A binder to this site on a TonB C-terminal domain-containing protein from Sphingomonas must cover a chemically mixed surface. Small hydrophobic side chains lie among charged and polar ones on a set of strands, beside a stretch rich in alanine and proline. The problem is to bury the nonpolar parts without stranding polar groups away from water.

The target sequence is: MIALLLAPLAAAGMTAPAPPSTSVGLHQWRQLAGKRLRADKVVEDSRCPMNARCVWAGRTTVKVTLRDGARSRTANVTLGEAIPFAGGRLALVSVSPERMAGAQPRRPAPYRFTFQFRRD

The starting binder, a nanobody, is: EVQLVESGGGLVQAGGFLRLSCELRGSTIIGYIIAWFRQAPGKEREFVAGMNVFPEYAEFVKGRFTISRDNAKSTVYLQMSSLKPEDTAIYFCARSDVNGDSTNPADYDYWGRGTQVTVSS

Predicted complex (target, then binder):
């Protein structure tokens, strides 16, 4: 009597793929998970400068235009948070450059915003 | 200076549970990836779970561990359940300043000292 040994499917040792993400500058369009995103303006950037001590971490909020096919809307997205959008959630996961206290260059580095999208 | 302080490790029987904590001192966790790695004797350090806004898990721990964060306390948690002897390792907390997700230890800039987890049969 020959026993049928079912070999387990070996995972290739790979982790699940990261959620789709993109980096966008102010007034630029980028695609993210088949949707379009533009960072319209910085509503607030009160982050604690990396060379200072603050009583709270601060906040960064960016107004965005979001398109899903023919539908378009604006929304505010705060760093470290997500909003519902197009059958999922859109998150603002990082903002560069970091803030610095003290003398500032005449032409500071332009903002870049990293967003991620996760389907429900 | 940024310091990562792990706690919650210990000895537990198979099938049991533990909750690991990682407190960041001297920094916020907002806007960064905070991740757990583990290293068993004779093995390479391997990614377990990480989180900025959305959690990510290594395939081998998916469904048994939950990563979460408390931004006000600058703390990240790893809730471990259904523990197995092969989960025995030193667990490290780490922070990456690199945008996006990463499972590569070389992309992490700050590391805790680690906390031992031992799962007996």
């Amino acid at each position: 009597m020959i026993a049928l040994l079912l070999a387990p499917l070996a995972a290739a040792g790979m982790t699940a793929p990261a959620p789709p993400s993109t980096s966008v500058g102010l007034h630029q369009w980028r695609q993210l998970a088949g949707k379009r995103l533009r960072a319209d303006k910085v509503v607030e950037d009160s982050r604690c400068p990396m060379n200072a001590r603050c009583v709270w971490a601060g906040r960064t909020t960016v107004k965005v235009t979001l398109r899903d096919g023919a539908r378009s809307r604006t929304a505010n997205v705060t760093l470290g948070e997500a909003i519902p959008f197009a059958g999922g959630r859109l998150a603002l996961v990082s903002v560069s450059p970091e803030r610095m206290a003290g003398a500032q260059p005449r032409r500071p580095a332009p903002y870049r915003f990293t967003f991620q999208f996760r389907r429900d | 200076e940024v310091q990562l302080v792990e706690s919650g490790g210990g000895l537990v029987q198979a099938g049991g549970f533990l909750r690991l904590s990682c407190e960041l001192r001297g920094s916020t966790i907002i806007g960064y990836i905070i991740a757990w790695f583990r290293q068993a004797p004779g093995k390479e350090r391997e990614f377990v779970a990480g989180m900025n806004v959305f959690p990510e898990y290594a395939e081998f721990v998916k469904g048994r561990f939950t990563i979460s964060r408390d931004n006000a306390k600058s703390t990240v948690y790893l809730q471990m359940s259904s523990l197995k002897p092969e989960d025995t390792a030193i667990y490290f907390c780490a922070r990456s300043d690199v945008n996006g997700d990463s499972t590569n230890p070389a992309d992490y800039d700050y590391w805790g000292r680690g906390t031992q987890v031992t799962v007996s049969s």

Numbering runs sequentially along each chain, not by an antibody scheme. All structures and changes in binding described here are predictions rather than measurements. Each trial substitutes binder residues in the working design, the best so far, and is compared with it.

## Trial 1

What does T103Y do in CDR3? Predicted binding is essentially unchanged. Tyrosine rests against target T15 just as threonine does, so the larger ring finds no new partner. The starting design remains the working design.

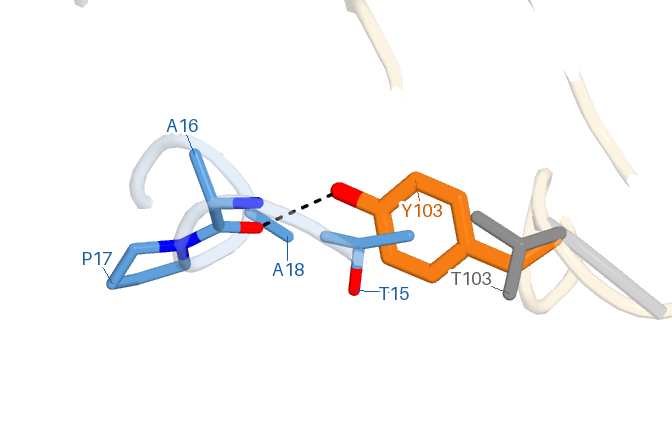
T103Y near target T15 to A18, with the old side chain gray, the new one orange and target residues blue. In every panel, a dashed line is a polar contact in that particular model; some don't hold up in repeat predictions, and the text doesn't count them.

## Trial 2

How does G31T fare in CDR1? Predicted binding is far weaker. The glycine grazes target L79, V93 and S94, whereas the threonine variant cannot be placed reliably on the target. There may be no room for a side chain, or the loop may need a backbone shape that favors glycine. G31 stays.

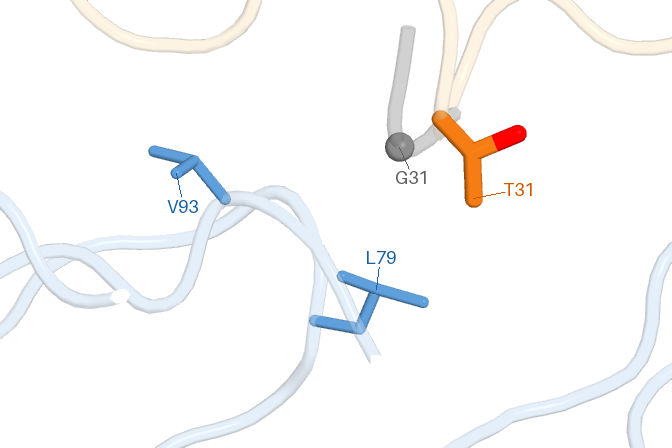
G31T beside target L79 and V93.

## Trial 3

What follows from combining T28Y, N52K, E56W and D101N? Predicted binding is greatly reduced, and the set is dropped. Beforehand, T28 touches target A57, N52 hydrogen-bonds to the backbone of target V93, E56 forms a salt bridge with target R118, and D101 touches target A18. The variant has no dependable bound structure, so the loss cannot be traced to one substitution.

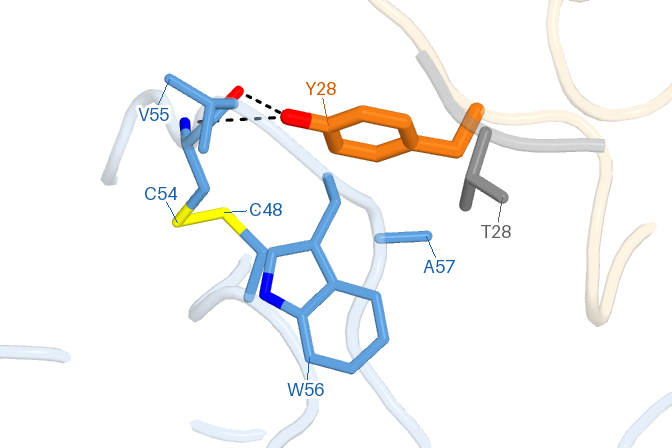
T28Y near target C48, C54, V55, W56 and A57.

## Trial 4

What happens with G31S, P55I, N99G and T103S? They make predicted binding much weaker and are discarded. The original P55 backbone hydrogen-bonds to target R118, N99 bonds to target S94, and T103 touches target T15, but the variant's placement is too uncertain to show what survives. Trial 2 makes G31S a suspect, although it is not isolated.

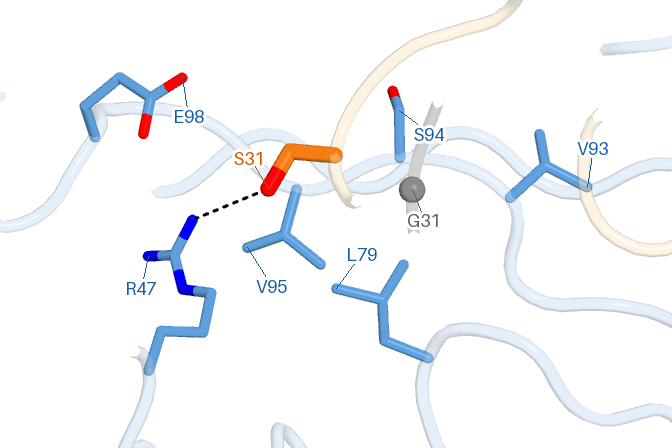
G31S near target L79, V93, S94 and E98.

## Trial 5

What is the effect of the aromatic set N52W, F54Y, E56Y and T103F? Predicted binding is sharply reduced, again without a trustworthy complex, and none is kept. N52 lies against target V93, while F54 nestles among target P19, A82, R89, A91, Q116 and R118. Extra bulk may crowd these close fits, and tyrosine cannot reproduce the E56 salt bridge.

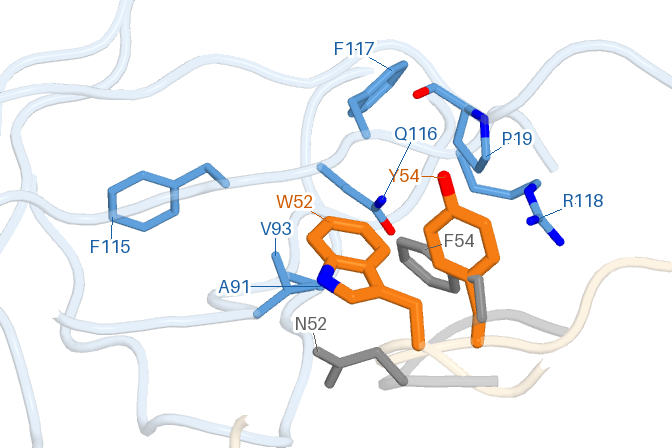
F54Y and N52W laid onto the earlier pose, near target P19, A91, V93, Q116 and R118.

## Trial 6

What does the charge reversal D101R do? It leaves predicted binding about the same. Arginine keeps aspartate's contact with target A18 and reaches further, hydrogen-bonding to target T15 and the backbone of target A16. Meanwhile, binder P55 loses its bond to target R118, which may offset the gains. D101 stays.

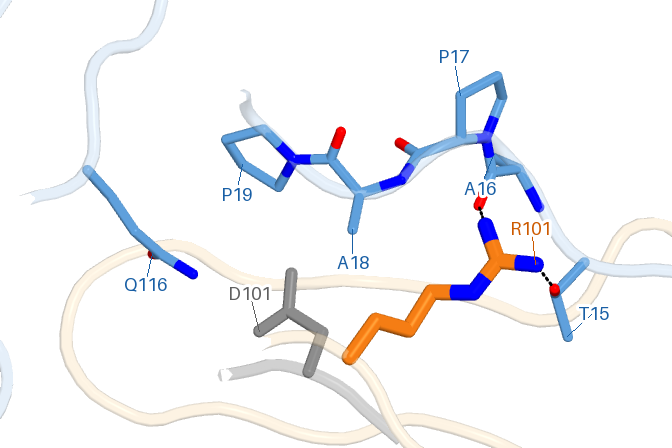
D101R with target T15 to P19 and Q116.

## Trial 7

How do I30F, I34T, E56L and Y57S fare together? Predicted binding is largely unchanged, so they are not adopted. The binder shifts: F30 adds target G80 to its contact with L79, and L56 trades the R118 salt bridge for contact with target A16. Neither T34 nor S57 holds the target. Binder G31 and N71 gain hydrogen bonds to the target backbone, while Y32 and N52 lose their bonds, suggesting a roughly even exchange.

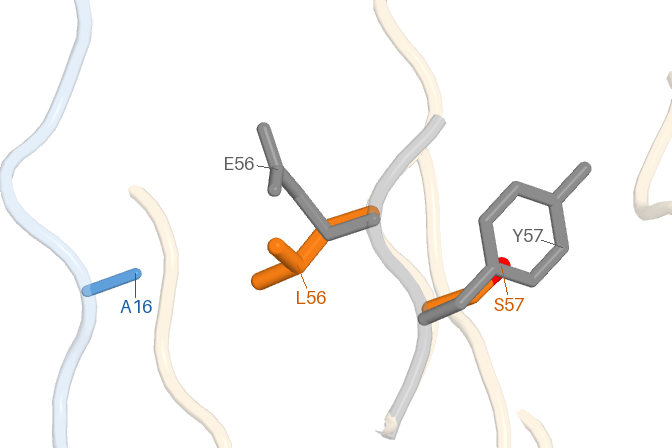
E56L and Y57S near target A16, with the old binder laid onto the new pose.

## Trial 8

What comes of Y32R, E56L, S96A and N99P? Predicted binding is stronger, and this becomes the working design. At binder position 32, a hydrogen bond to target E98 becomes a salt bridge between opposite charges. P99 exchanges asparagine's bond to target S94 for packing against target T114, and may stiffen CDR3. A96, like the serine, makes no lasting contact.

L56 only brushes target A16 to A18, and both the salt bridge and the P55 backbone bond to target R118 disappear. Those bonds are evidently dispensable here, though no single substitution can claim the gain.

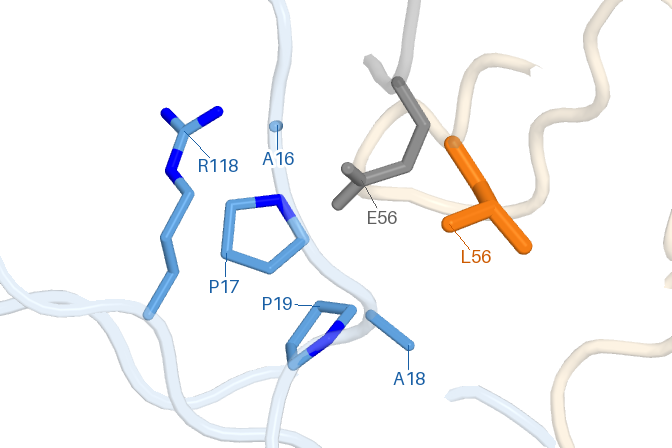
E56L with target A16 to P19 and R118.

## Trial 9

What do F54W and Y57M do in CDR2? Predicted binding is weaker, and both are set aside. Tryptophan keeps most of phenylalanine's neighbors but loses target A82, while methionine gives up tyrosine's faint contact with target T15 and A16. The larger ring may fit less well, but the two effects are not separated.

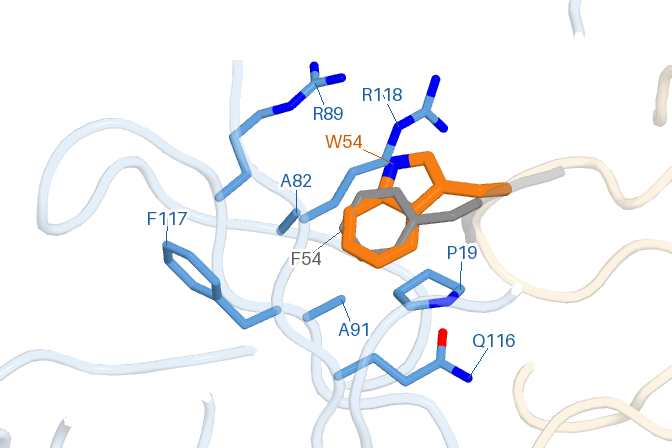
F54W among target P19, A82, R89, A91 and Q116 to R118.

## Trial 10

How does CDR3 respond to V98I and G100V? Predicted binding is improved, and both join the working design. Binder position 98 has no steady target contact before or after, and V100 gains only a light touch on target S21 and T114. These contacts explain little; the added bulk may help hold the loop in shape.

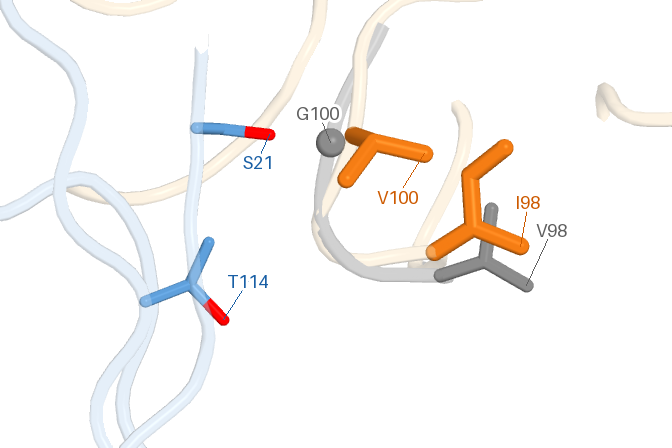
G100V and V98I near target S21 and T114.

## Trial 11

What happens with V53D and L56P? The pair leaves predicted binding far weaker, with no reliable placement, and is dropped. V53 covers target G80, A91 and V93, a nonpolar patch where burying a carboxylate would probably be costly. Proline replaces a leucine resting on target A18 and, directly after binder P55, could also distort CDR2.

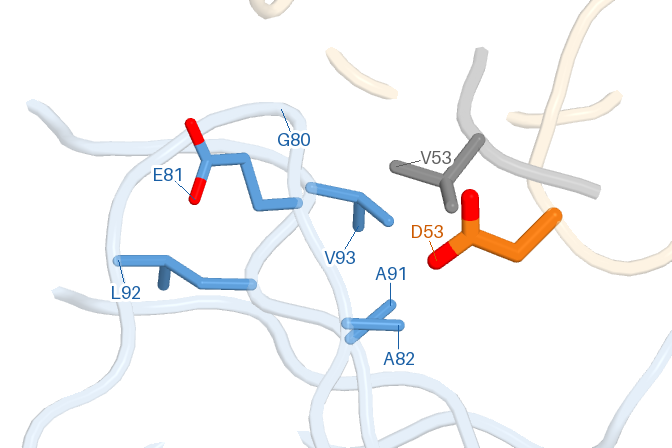
V53D laid onto the earlier pose, near target G80 to A82 and A91 to V93.

## Trial 12

What is the effect of G31D alone? Predicted binding is greatly reduced, so glycine stays. Aspartate presses against target L79, which glycine only skims, and brings its negative charge near target E98. A new contact between binder T103 and target T15 does not compensate. Repulsion may contribute, but neutral threonine also weakens predicted binding, pointing to limited space or backbone shape.

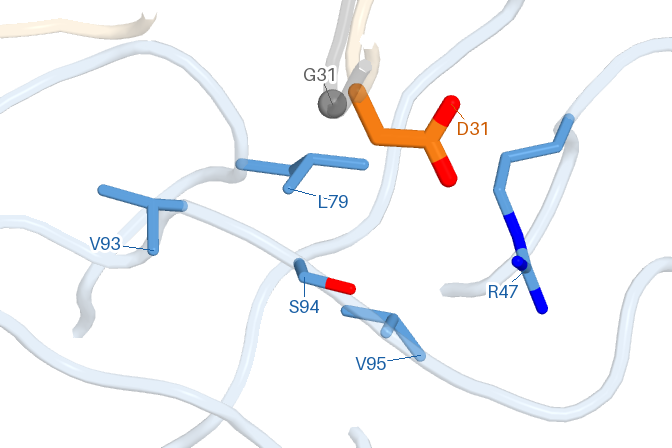
G31D near target R47, L79 and V93 to V95.

## Trial 13

What does the conservative substitution I33L do? It makes predicted binding stronger and enters the working design. Neither isomer contacts the target steadily. Binder F54 picks up target F117, but that contact also appears in an earlier working design and explains little. Leucine may improve the binder's internal packing beneath CDR1.

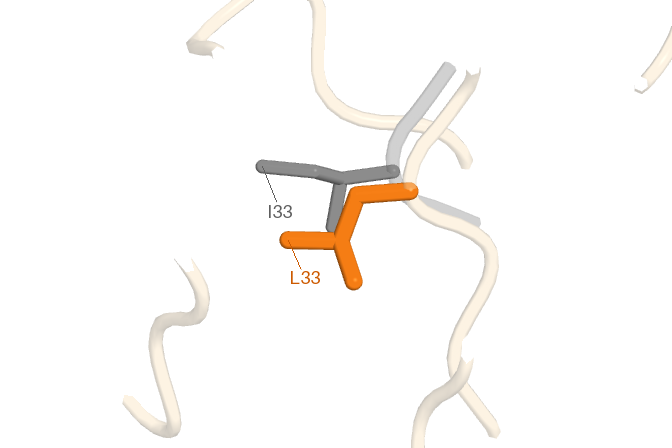
I33L, with no target residue close enough to be drawn.

## Trial 14

What follows from R32Y, L33A, V100G and N104S? Predicted binding is much weaker, and the working design stands. The salt bridge to target E98 reverts to a hydrogen bond, the light contact of position 100 moves from target S21 to T114, and binder D101 loses target A18. Positions 33 and 104 stay clear of the target. Several earlier changes are undone or cut back at once, so their shares are unknown.

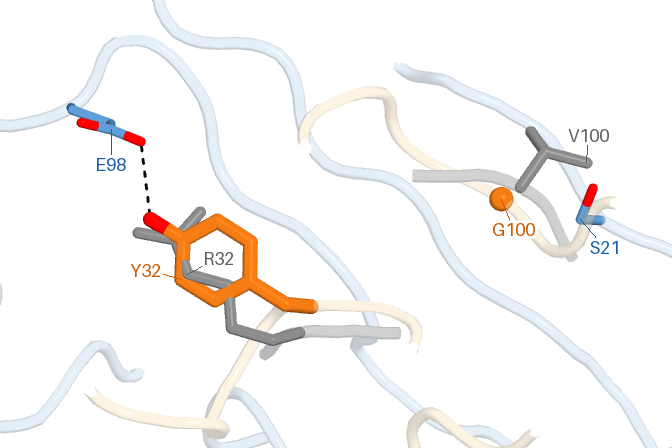
R32Y and V100G with target S21 and E98.

## Trial 15

How do I30T, F54L, Y57W and D101N fare? Predicted binding is sharply reduced, and none is carried forward. T30 still meets target L79, and W57 grazes target A16 instead of T15. L54 loses target A82, R89 and F117, while N101 keeps a hydrogen bond to target Q116 but leaves A18. Binder P99 also loses target T114, although V53 and P55 gain contacts. Losing the broad ring at position 54 is a plausible contributor.

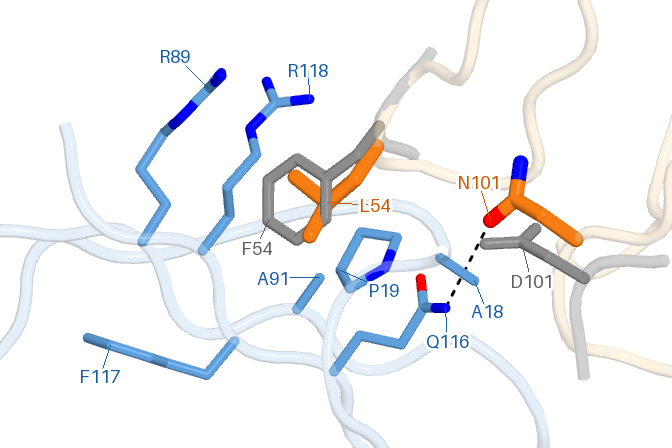
F54L and D101N near target A18, P19, R89, A91 and Q116 to R118.

## Trial 16

What happens when F54Y and Y57F move a hydroxyl between rings? Predicted binding is far weaker, and the exchange is rejected. Y54 gains a hydrogen bond to the backbone of target R89 but loses packing against target A82, R89 and F117. F57, like the tyrosine, only skims the target. The new bond may come at the cost of the ring's fit, though F54Y is not tested alone.

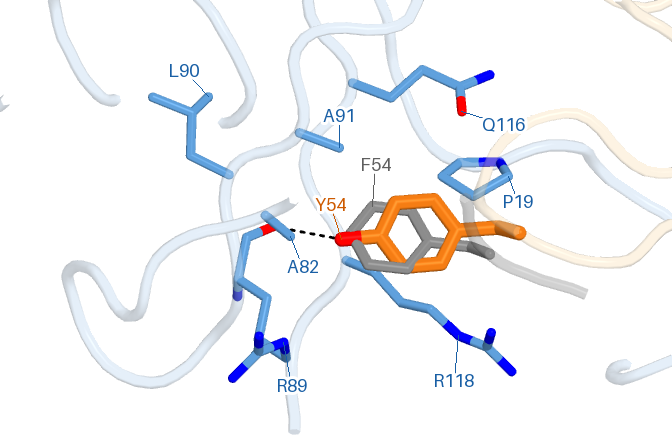
F54Y among target P19, A82, R89, A91, Q116 and R118.

## Trial 17

What comes of R32Y, Y57T, T103D and N104S? Predicted binding is reduced, so the working design is retained. T57 brushes target M14 rather than T15, D103 gains contact with M14, and S104 remains out of contact. As in trial 14, Y32 offers target E98 only a hydrogen bond. Both trials suggest that the positive charge matters, but both also include N104S and other changes.

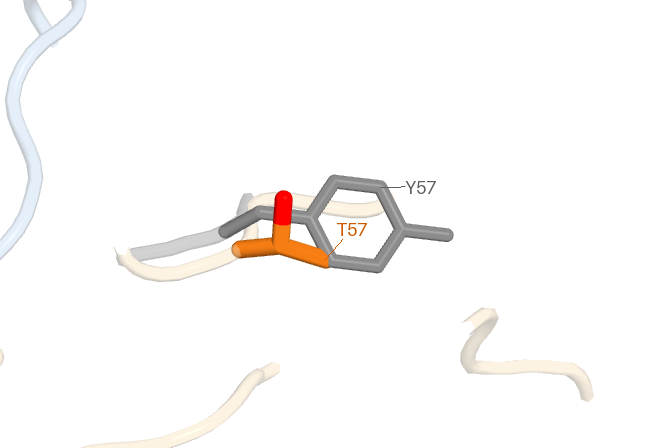
Y57T, with no target residue close enough to be drawn.

## Trial 18

What does the nonpolar substitution G31L do? Predicted binding is greatly reduced, and glycine is kept. Where glycine lies lightly against target L79, G80 and V93, leucine holds no steady contact. Polar, charged and nonpolar replacements all weaken predicted binding, which suggests that this position needs glycine's small size or backbone freedom.

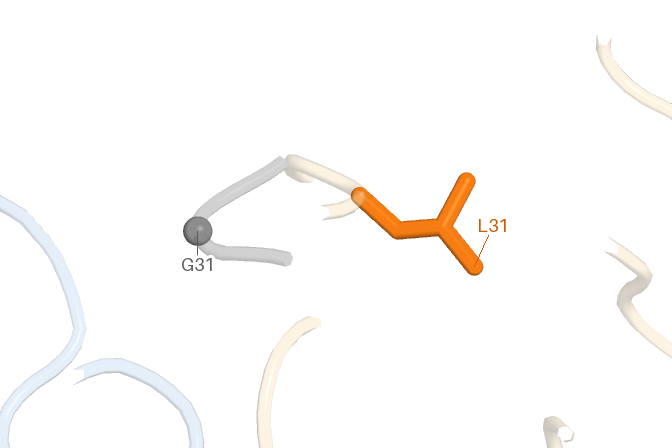
G31L with the old binder laid onto the new pose and no target residue close enough to be drawn.

## The resulting design

The best design overall comes from trial 13 and carries Y32R, I33L, E56L, S96A, V98I, N99P and G100V. Its predicted binding is far stronger than the starting design's, and its interface is modelled with confidence.

Its sequence is: EVQLVESGGGLVQAGGFLRLSCELRGSTIIGRLIAWFRQAPGKEREFVAGMNVFPLYAEFVKGRFTISRDNAKSTVYLQMSSLKPEDTAIYFCARADIPVDSTNPADYDYWGRGTQVTVSS

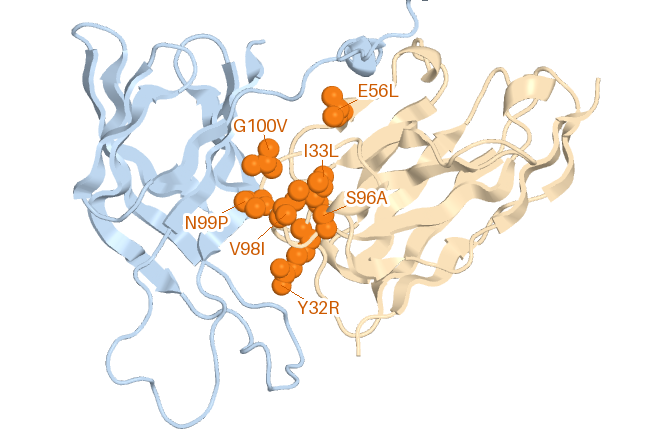
The final complex, with the target pale blue, the binder pale orange and side chains that differ from the start as orange spheres.

## What this target wants

The predictions favor a nonpolar CDR2 center, with V53 over target G80, A91 and V93, and F54 between target P19 and the strands bearing A91 and R118. Alongside them, N52 bonds to the backbone of target V93. In CDR1, they favor glycine at 31 and a positive R32 facing target E98, with T28 and I30 resting on target A57 and L79.

In CDR3, the favored design sets P99 against target S94 and T114, with D101 bonding to target Q116. Leucine at 33 helps predicted binding without touching the target, and the I98 and V100 pair helps with little contact. Positions 101 and 103 tolerate quite different side chains in the starting design.

The clearest thing to avoid is any side chain at 31. A charge at 53 and any replacement of F54 also look unfavorable, though these are tested only in combination. Overall, the predictions favor close fit and suitably placed charge over simply adding bulk or hydrogen bonds.